A minibinder against a bacterial peroxiredoxin

An arginine, long and positively charged, sits at the end of a helix on this bacterial peroxiredoxin, right beside a lysine. The rest of the site combines the small and aliphatic side chains of that helix with a neighboring, largely hydrophobic strand. Structures and outcomes here are all computed, so every statement about binding is a prediction rather than a measurement.

The target sequence is: MTDTLAIMVCNKGSLPHLLGLVAAAAKRNVEVRIFFSGEGVLVTQEPRFAELVGRAKMSLCEVSFRALGLEGDVPGIGYKDFATQARHAEMIEEFPHYLVL

The 70-residue starting binder is: RNYTPFVPSEIVKGGEIAVLLYDSDGDLVSLVEFDDDGTITFVVDDLDDPDDRAEAEEAAREAYEEYRAQ

This is the structural model for those sequences.
Amino acid sequence: MTDTLAIMVCNKGSLPHLLGLVAAAAKRNVEVRIFFSGEGVLVTQEPRFAELVGRAKMSLCEVSFRALGLEGDVPGIGYKDFATQARHAEMIEEFPHYLVL
Amino acid sequence: RNYTPFVPSEIVKGGEIAVLLYDSDGDLVSLVEFDDDGTITFVVDDLDDPDDRAEAEEAAREAYEEYRAQ
């Protein structure tokens, strides 16, 4: 049985929590999905962010990314995954385990 | 006690409360959820020993009850 942990990241200081969560999830074969929104998008700019690549399926709020003045590529997040608030609402409704950081 | 709980500032789903548990080395060892009835679910964990798991649950429940008392 495969469980999924869905995480919305709203706070820019959340990376240590995320690294711990993906490590624990890997030991129990729990799939992790992460959506970065608001100031949480700044987490994608941290040096250790790339450590999440391959350990979680990730997307980010395009509006937030642009509002923060960010440009360019994000490791592990293709442009198809620069998403909308509707994507976030789907995460809340689709997954039994949902966490906001 | 060997575990430090952290309760995230926002809980979005149905009033459920999540607690992250860290060991004395600062490593995350579990994420648990409490429902409205106080029933705990270990969503992810690295706790194989039943005594460690019971100790982690005790630490998480203290944080849950402190949060609910607010």

The binder initially lays its strands and loops across the target's helix, from His17 to Arg28, and along the target's strand from His97 to Val100. Each variant changes the binder and is compared with the best design so far, at first this starting sequence.

The first variant, P8W, replaces a loop proline resting on target Leu99. Predicted binding is reduced. The tryptophan reaches target His17, Leu99 and Leu101, but binder Leu20 loses Leu99, so the large ring may be displacing existing packing.

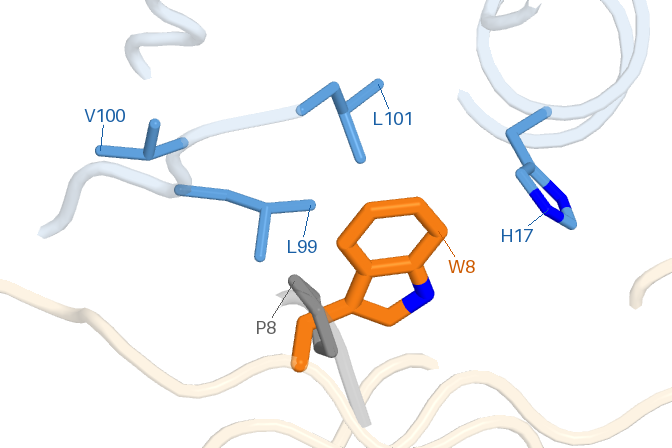
P8W near target His17, Leu99 and Leu101, with the old side chain gray, the new one orange and target residues blue. Each close-up shows one of several predicted models, with close polar atoms joined by dashes; a bond that most other predictions lack is treated as absent in the text.

Next come P8Y, K13F and E33V together. Besides the proline's contact, these affect hydrogen bonds from binder Lys13 to the target's Phe95 backbone and from binder Glu33 to target His97. The variant is expected to be a weaker binder. It docks differently, with the tyrosine on target Gly20 and neither other new residue making steady contact. Losing both hydrogen bonds may contribute to the shift.

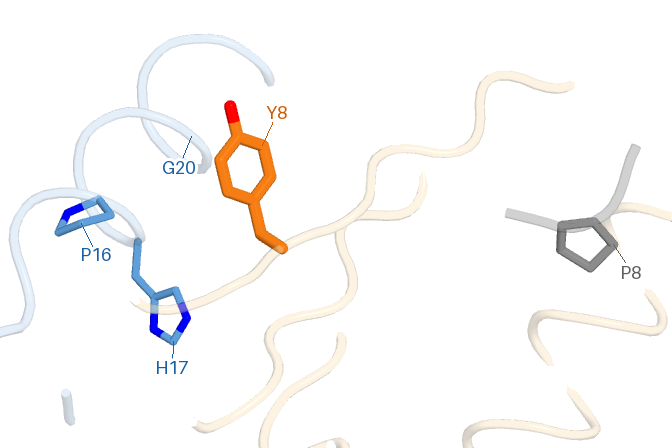
P8Y near target Pro16, His17 and Gly20, with the old binder laid onto the new pose.

Another variant combines L20F, V44I and D46Q. Binder Leu20 touches target His17 and Leu99, Val44 sits against target Ala24, Ala25 and Val30, and Asp46 pairs with target Lys27. The result is reduced predicted binding. The phenylalanine spreads onto target Leu21 and Leu101, but the isoleucine misses Val30, the glutamine cannot keep the salt bridge, and binder Asp45 loses its own to target Arg28. Those losses plausibly outweigh the added packing.

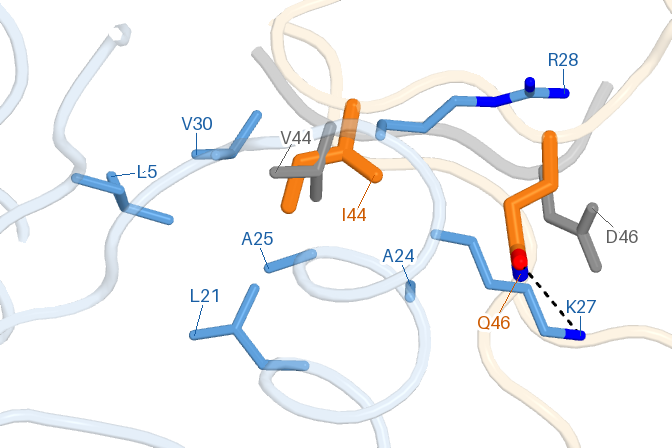
V44I and D46Q near target Ala24, Ala25, Lys27, Arg28 and Val30.

L28N, D45L and D48Q alter a leucine covering target Gly20 and Leu21 and two aspartates that form salt bridges with target Arg28. This variant is expected to be a much weaker binder, and it has no reliable docked arrangement. Removing a hydrophobic contact and both of the arginine's partners at once is a likely explanation, though their shares cannot be separated.

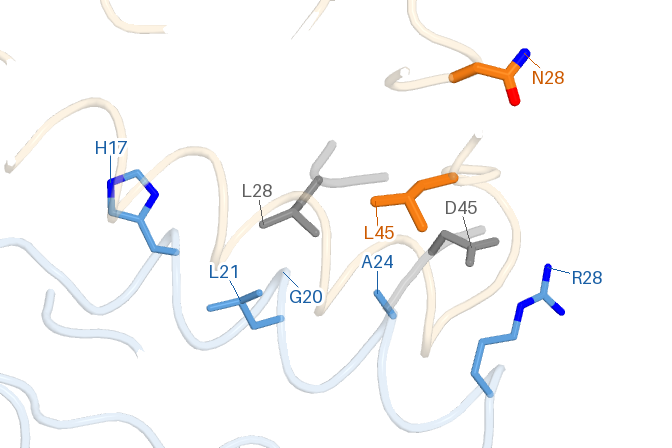
L28N and D45L near target Gly20, Leu21 and Arg28, with the variant laid onto the earlier design's pose.

Y22G, L47K and D48E follow. Binder Tyr22 lies against and hydrogen-bonds to target His17, while Leu47 grazes target Arg28 and Asp48 pairs with it. Predicted binding is greatly reduced, and the binder's placement is uncertain. Glycine removes the ring and may loosen its strand, while lysine brings positive charge toward the arginine; either could matter.

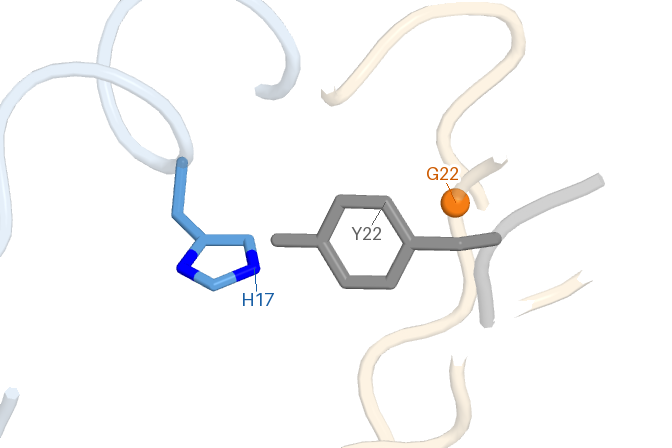
Y22G beside target His17.

L31A, V44Y and D45K replace the leucine touching target Leu5, Leu21 and Leu99, the valine against the target helix, and an aspartate paired with target Arg28. The combination is expected to be a weaker binder. The alanine only brushes Leu21, the tyrosine lies against Leu5, and the lysine sits near target Lys27. Lost packing and repulsion between like charges probably both contribute.

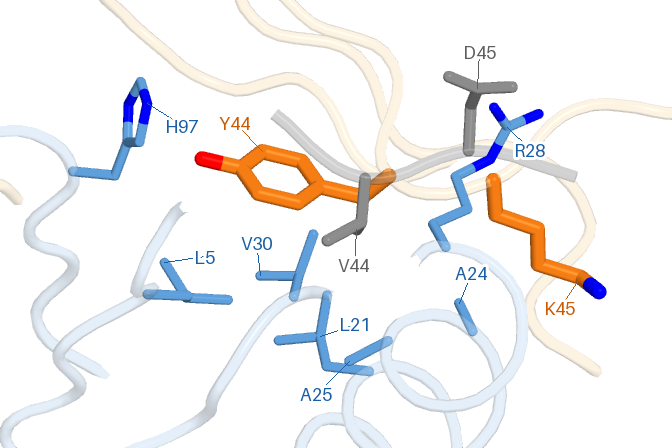
V44Y and D45K near target Leu5, Ala24, Ala25 and Arg28.

A18R lengthens a strand residue that just reaches target Leu99. Predicted binding is essentially unchanged. The arginine lies on Leu99 and hydrogen-bonds to the target's Tyr98 backbone, gains perhaps offset by the cost of ordering a flexible side chain.

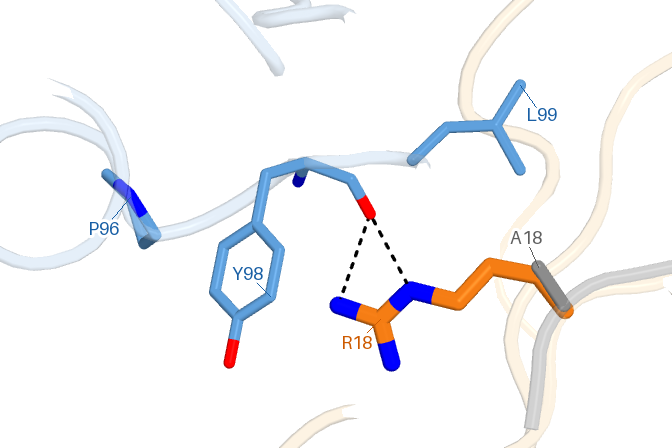
A18R near target Pro96, Tyr98 and Leu99.

S9N changes a loop serine with no steady target contact, and predicted binding stays about the same. The asparagine makes none either. Nearby, binder Val12 gains target Leu99 while Lys13 loses its hydrogen bond, apparently an even trade.

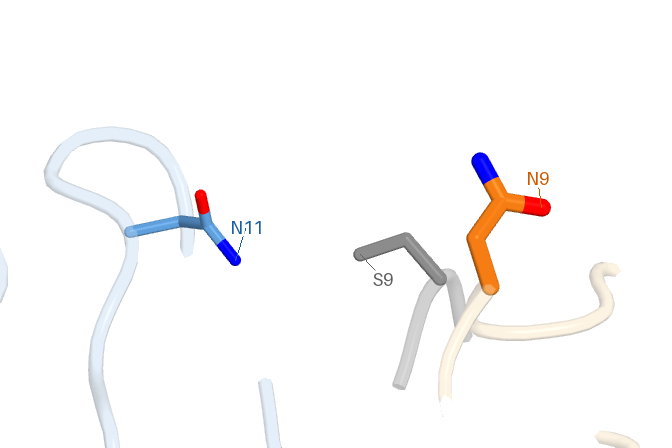
S9N with target Asn11.

V44L acts alone on the strand valine against target Ala24, Ala25 and Val30. This variant is expected to be a stronger binder and becomes the best design so far. Leucine keeps those contacts and adds target Arg28. Binder Phe42 gains target His97, Leu47 makes a backbone hydrogen bond to Arg28, and Asp48 adds a salt bridge to target Lys27, although Glu33 loses its hold on His97 and Leu31 leaves target Leu99. Leucine's longer reach seems to seat the binder better against the helix end; the earlier isoleucine and tyrosine, both accompanied by other changes, missed Val30.

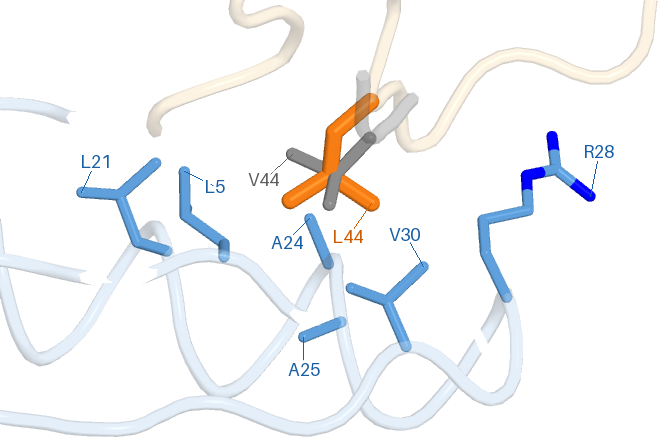
V44L among target Ala24, Ala25, Arg28 and Val30.

On this leucine-bearing design, E16D shortens a loop glutamate that skims target Pro96. There is no appreciable change in predicted binding. The aspartate has no steady contact, suggesting that the original touch contributes little.

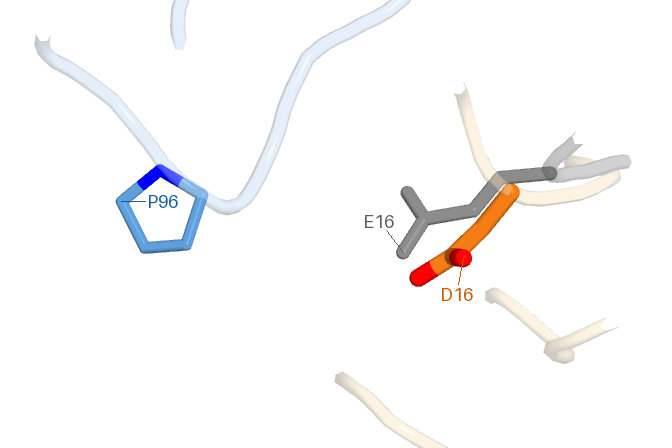
E16D near target Pro96.

D46V replaces the loop aspartate paired with target Lys27. Predicted binding is improved, and the change is carried forward with V44L. The valine nestles against target Ala24 and Lys27, and its backbone hydrogen-bonds to the lysine. An exposed salt bridge is often worth little in water, and binder Asp48 already pairs with this lysine, so covering nonpolar surface is probably the better use of the position.

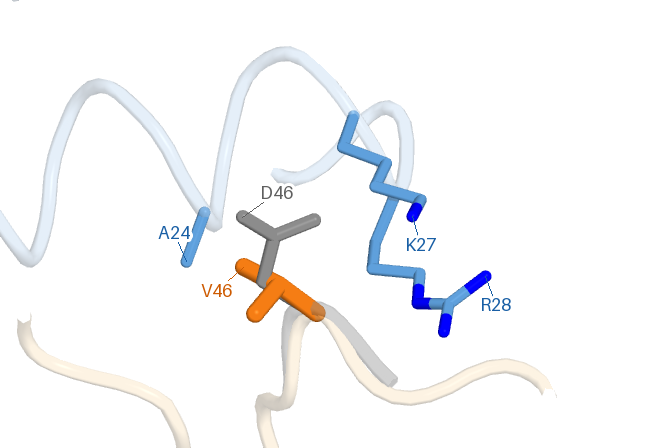
D46V near target Ala24, Lys27 and Arg28.

Y22W enlarges the ring that lies against and hydrogen-bonds to target His17. The variant is expected to be a weaker binder. Tryptophan still touches His17 and adds target Gly20, but the hydrogen bond is gone, which suggests that the tyrosine hydroxyl matters more than extra ring area.

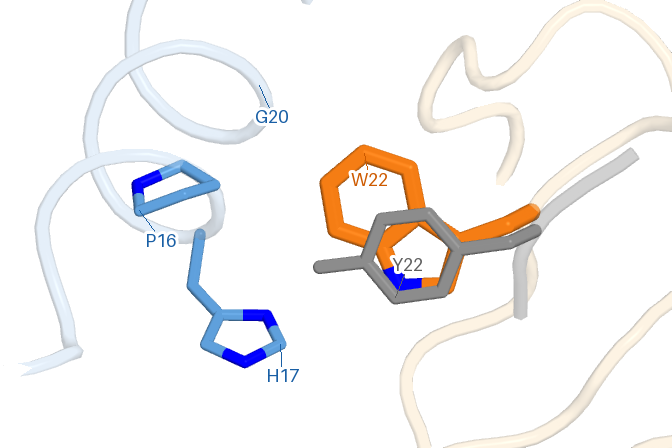
Y22W near target Pro16, His17 and Gly20.

L20Y, L31I and V46D change the leucine on target His17, the leucine on target Leu5 and Leu21, and the valine on target Ala24 and Lys27. A large reduction in predicted binding follows, with no dependable model of the complex. Restoring the aspartate undoes an earlier gain, but designs carrying it docked before, so the two strand changes probably disturb the central packing too.

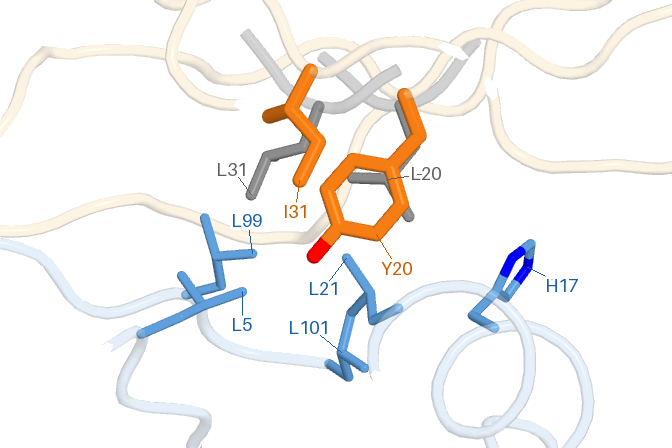
L20Y and L31I near target Leu5, His17, Leu21, Leu99 and Leu101.

V46N puts an amide in place of the valine against target Ala24 and Lys27. Predicted binding is reduced. The asparagine keeps both contacts and hydrogen-bonds to the Ala24 backbone and to target Arg28, yet binder Leu44 loses Arg28 and Phe42 loses target Asp3 and His97. As with aspartate, a polar group seems to suit this spot less well than valine does.

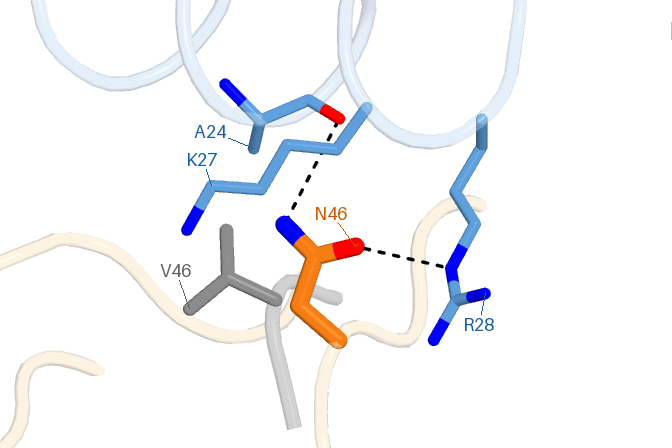
V46N near target Ala24, Lys27 and Arg28.

V12G, E33L and E57L arrive together. Binder Val12 rests on target Tyr98, Glu33 now only brushes target Leu5 and His97 through Leu99, and Glu57, in the binder's helix, has no steady contact. The variant is expected to be a stronger binder, and all three changes join the best design so far. Leu33 settles on His97, Gly12 keeps only faint contacts, and Leu57 makes none. Binder Ala18, Leu20 and Phe42 gain target Leu99, Leu21 and Leu5, respectively. Replacing a poorly engaged charge with leucine is an attractive explanation, but no variant isolates it, and valine at 33 made no steady contact in an earlier, different pose.

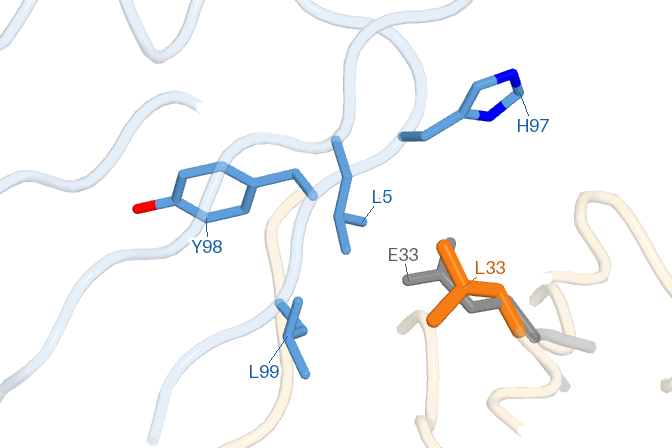
E33L near target Leu5, His97, Tyr98 and Leu99.

L28F, F42M and D45H alter the leucine over target Gly20 and Leu21, the phenylalanine on target Asp3, Leu5 and His97, and an aspartate paired with target Arg28. Together they give reduced predicted binding. The new phenylalanine adds target Ala24, but the methionine keeps only Leu5, the histidine retains just a backbone hydrogen bond, and binder Val46 loses its packing against target Lys27. The losses likely exceed the gain.

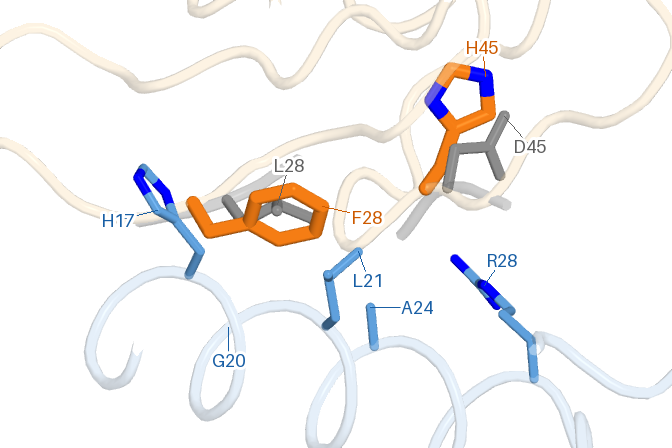
L28F and D45H near target Gly20, Leu21, Ala24 and Arg28.

D36E lengthens a loop aspartate with no steady target contact. Predicted binding holds level, as fits a glutamate that keeps the charge and also stays clear of the target.

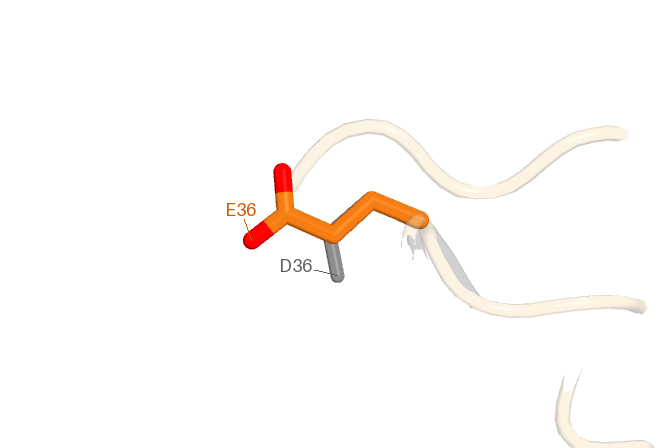
D36E, with no target residue close enough to draw.

D51E makes the same exchange at a residue in the binder's helix that also lacks steady contact. Again, predicted binding is about the same, presumably because the glutamate remains outside the interface.

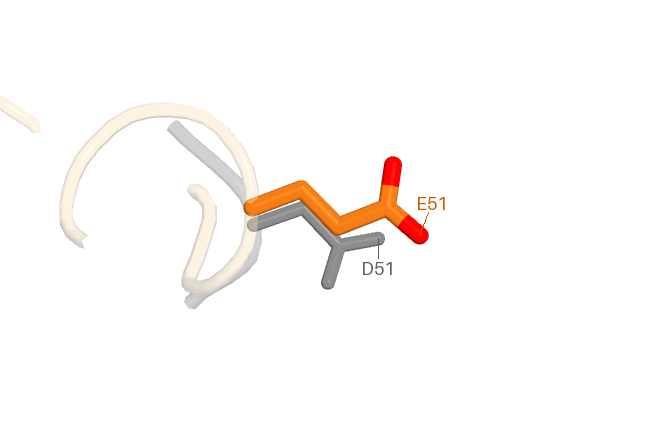
D51E, with no target residue within drawing range.

K13Y replaces a lysine that now touches target Ile92 and Tyr98, hydrogen-bonds to the Ile92 backbone and pairs with target Glu93. Predicted binding is effectively unchanged, and the lysine stays. The tyrosine keeps Ile92, and both it and binder Gly14 make backbone hydrogen bonds to Tyr98, perhaps compensating for the lost salt bridge.

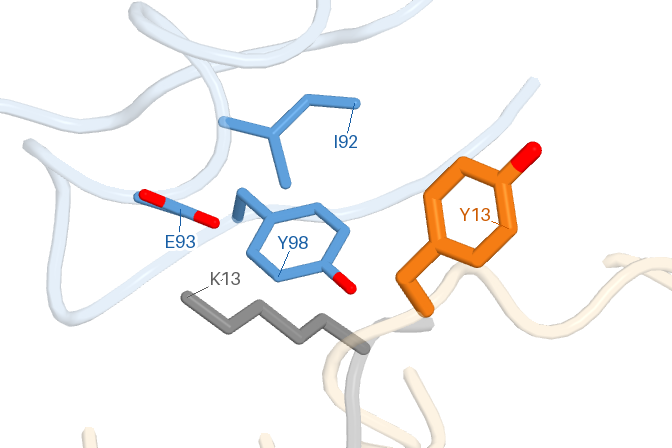
K13Y near target Ile92, Glu93 and Tyr98.

The best design overall carries V12G, E33L, V44L, D46V and E57L. It is expected to be a much stronger binder than the start, and its interface is modeled with confidence.

Its sequence is: RNYTPFVPSEIGKGGEIAVLLYDSDGDLVSLVLFDDDGTITFVLDVLDDPDDRAEALEAAREAYEEYRAQ

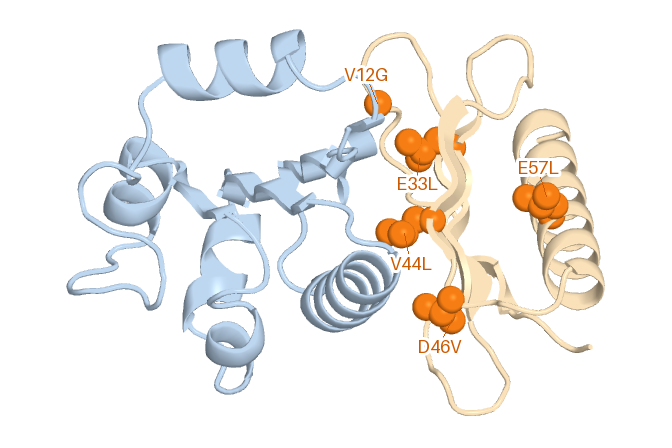
The final complex, with the target pale blue, the binder pale orange and side chains that differ from the start as orange spheres.

The predictions favor modest nonpolar side chains against the end of the target's helix: leucine at binder position 44, over Ala24, Ala25, Arg28 and Val30, and valine at 46, against Ala24 and Lys27. Beside them, binder Asp45 and Asp48 supply negative charge for target Arg28 and Lys27, and binder Tyr22 offers target His17 both a ring and a hydrogen bond. Binder leucines 20, 28 and 31 cover target Leu21 and its surroundings, while Leu33 and Phe42 meet target His97. Support for these aspartates, leucines and the phenylalanine comes only from combined changes.

The same predictions argue against large rings at binder position 8, tryptophan at 22, aspartate or asparagine at 46 and, less certainly, positive charge facing the target's lysine and arginine. They favor close-fitting side chains that leave their neighbors' contacts intact over added bulk or extra hydrogen bonds alone.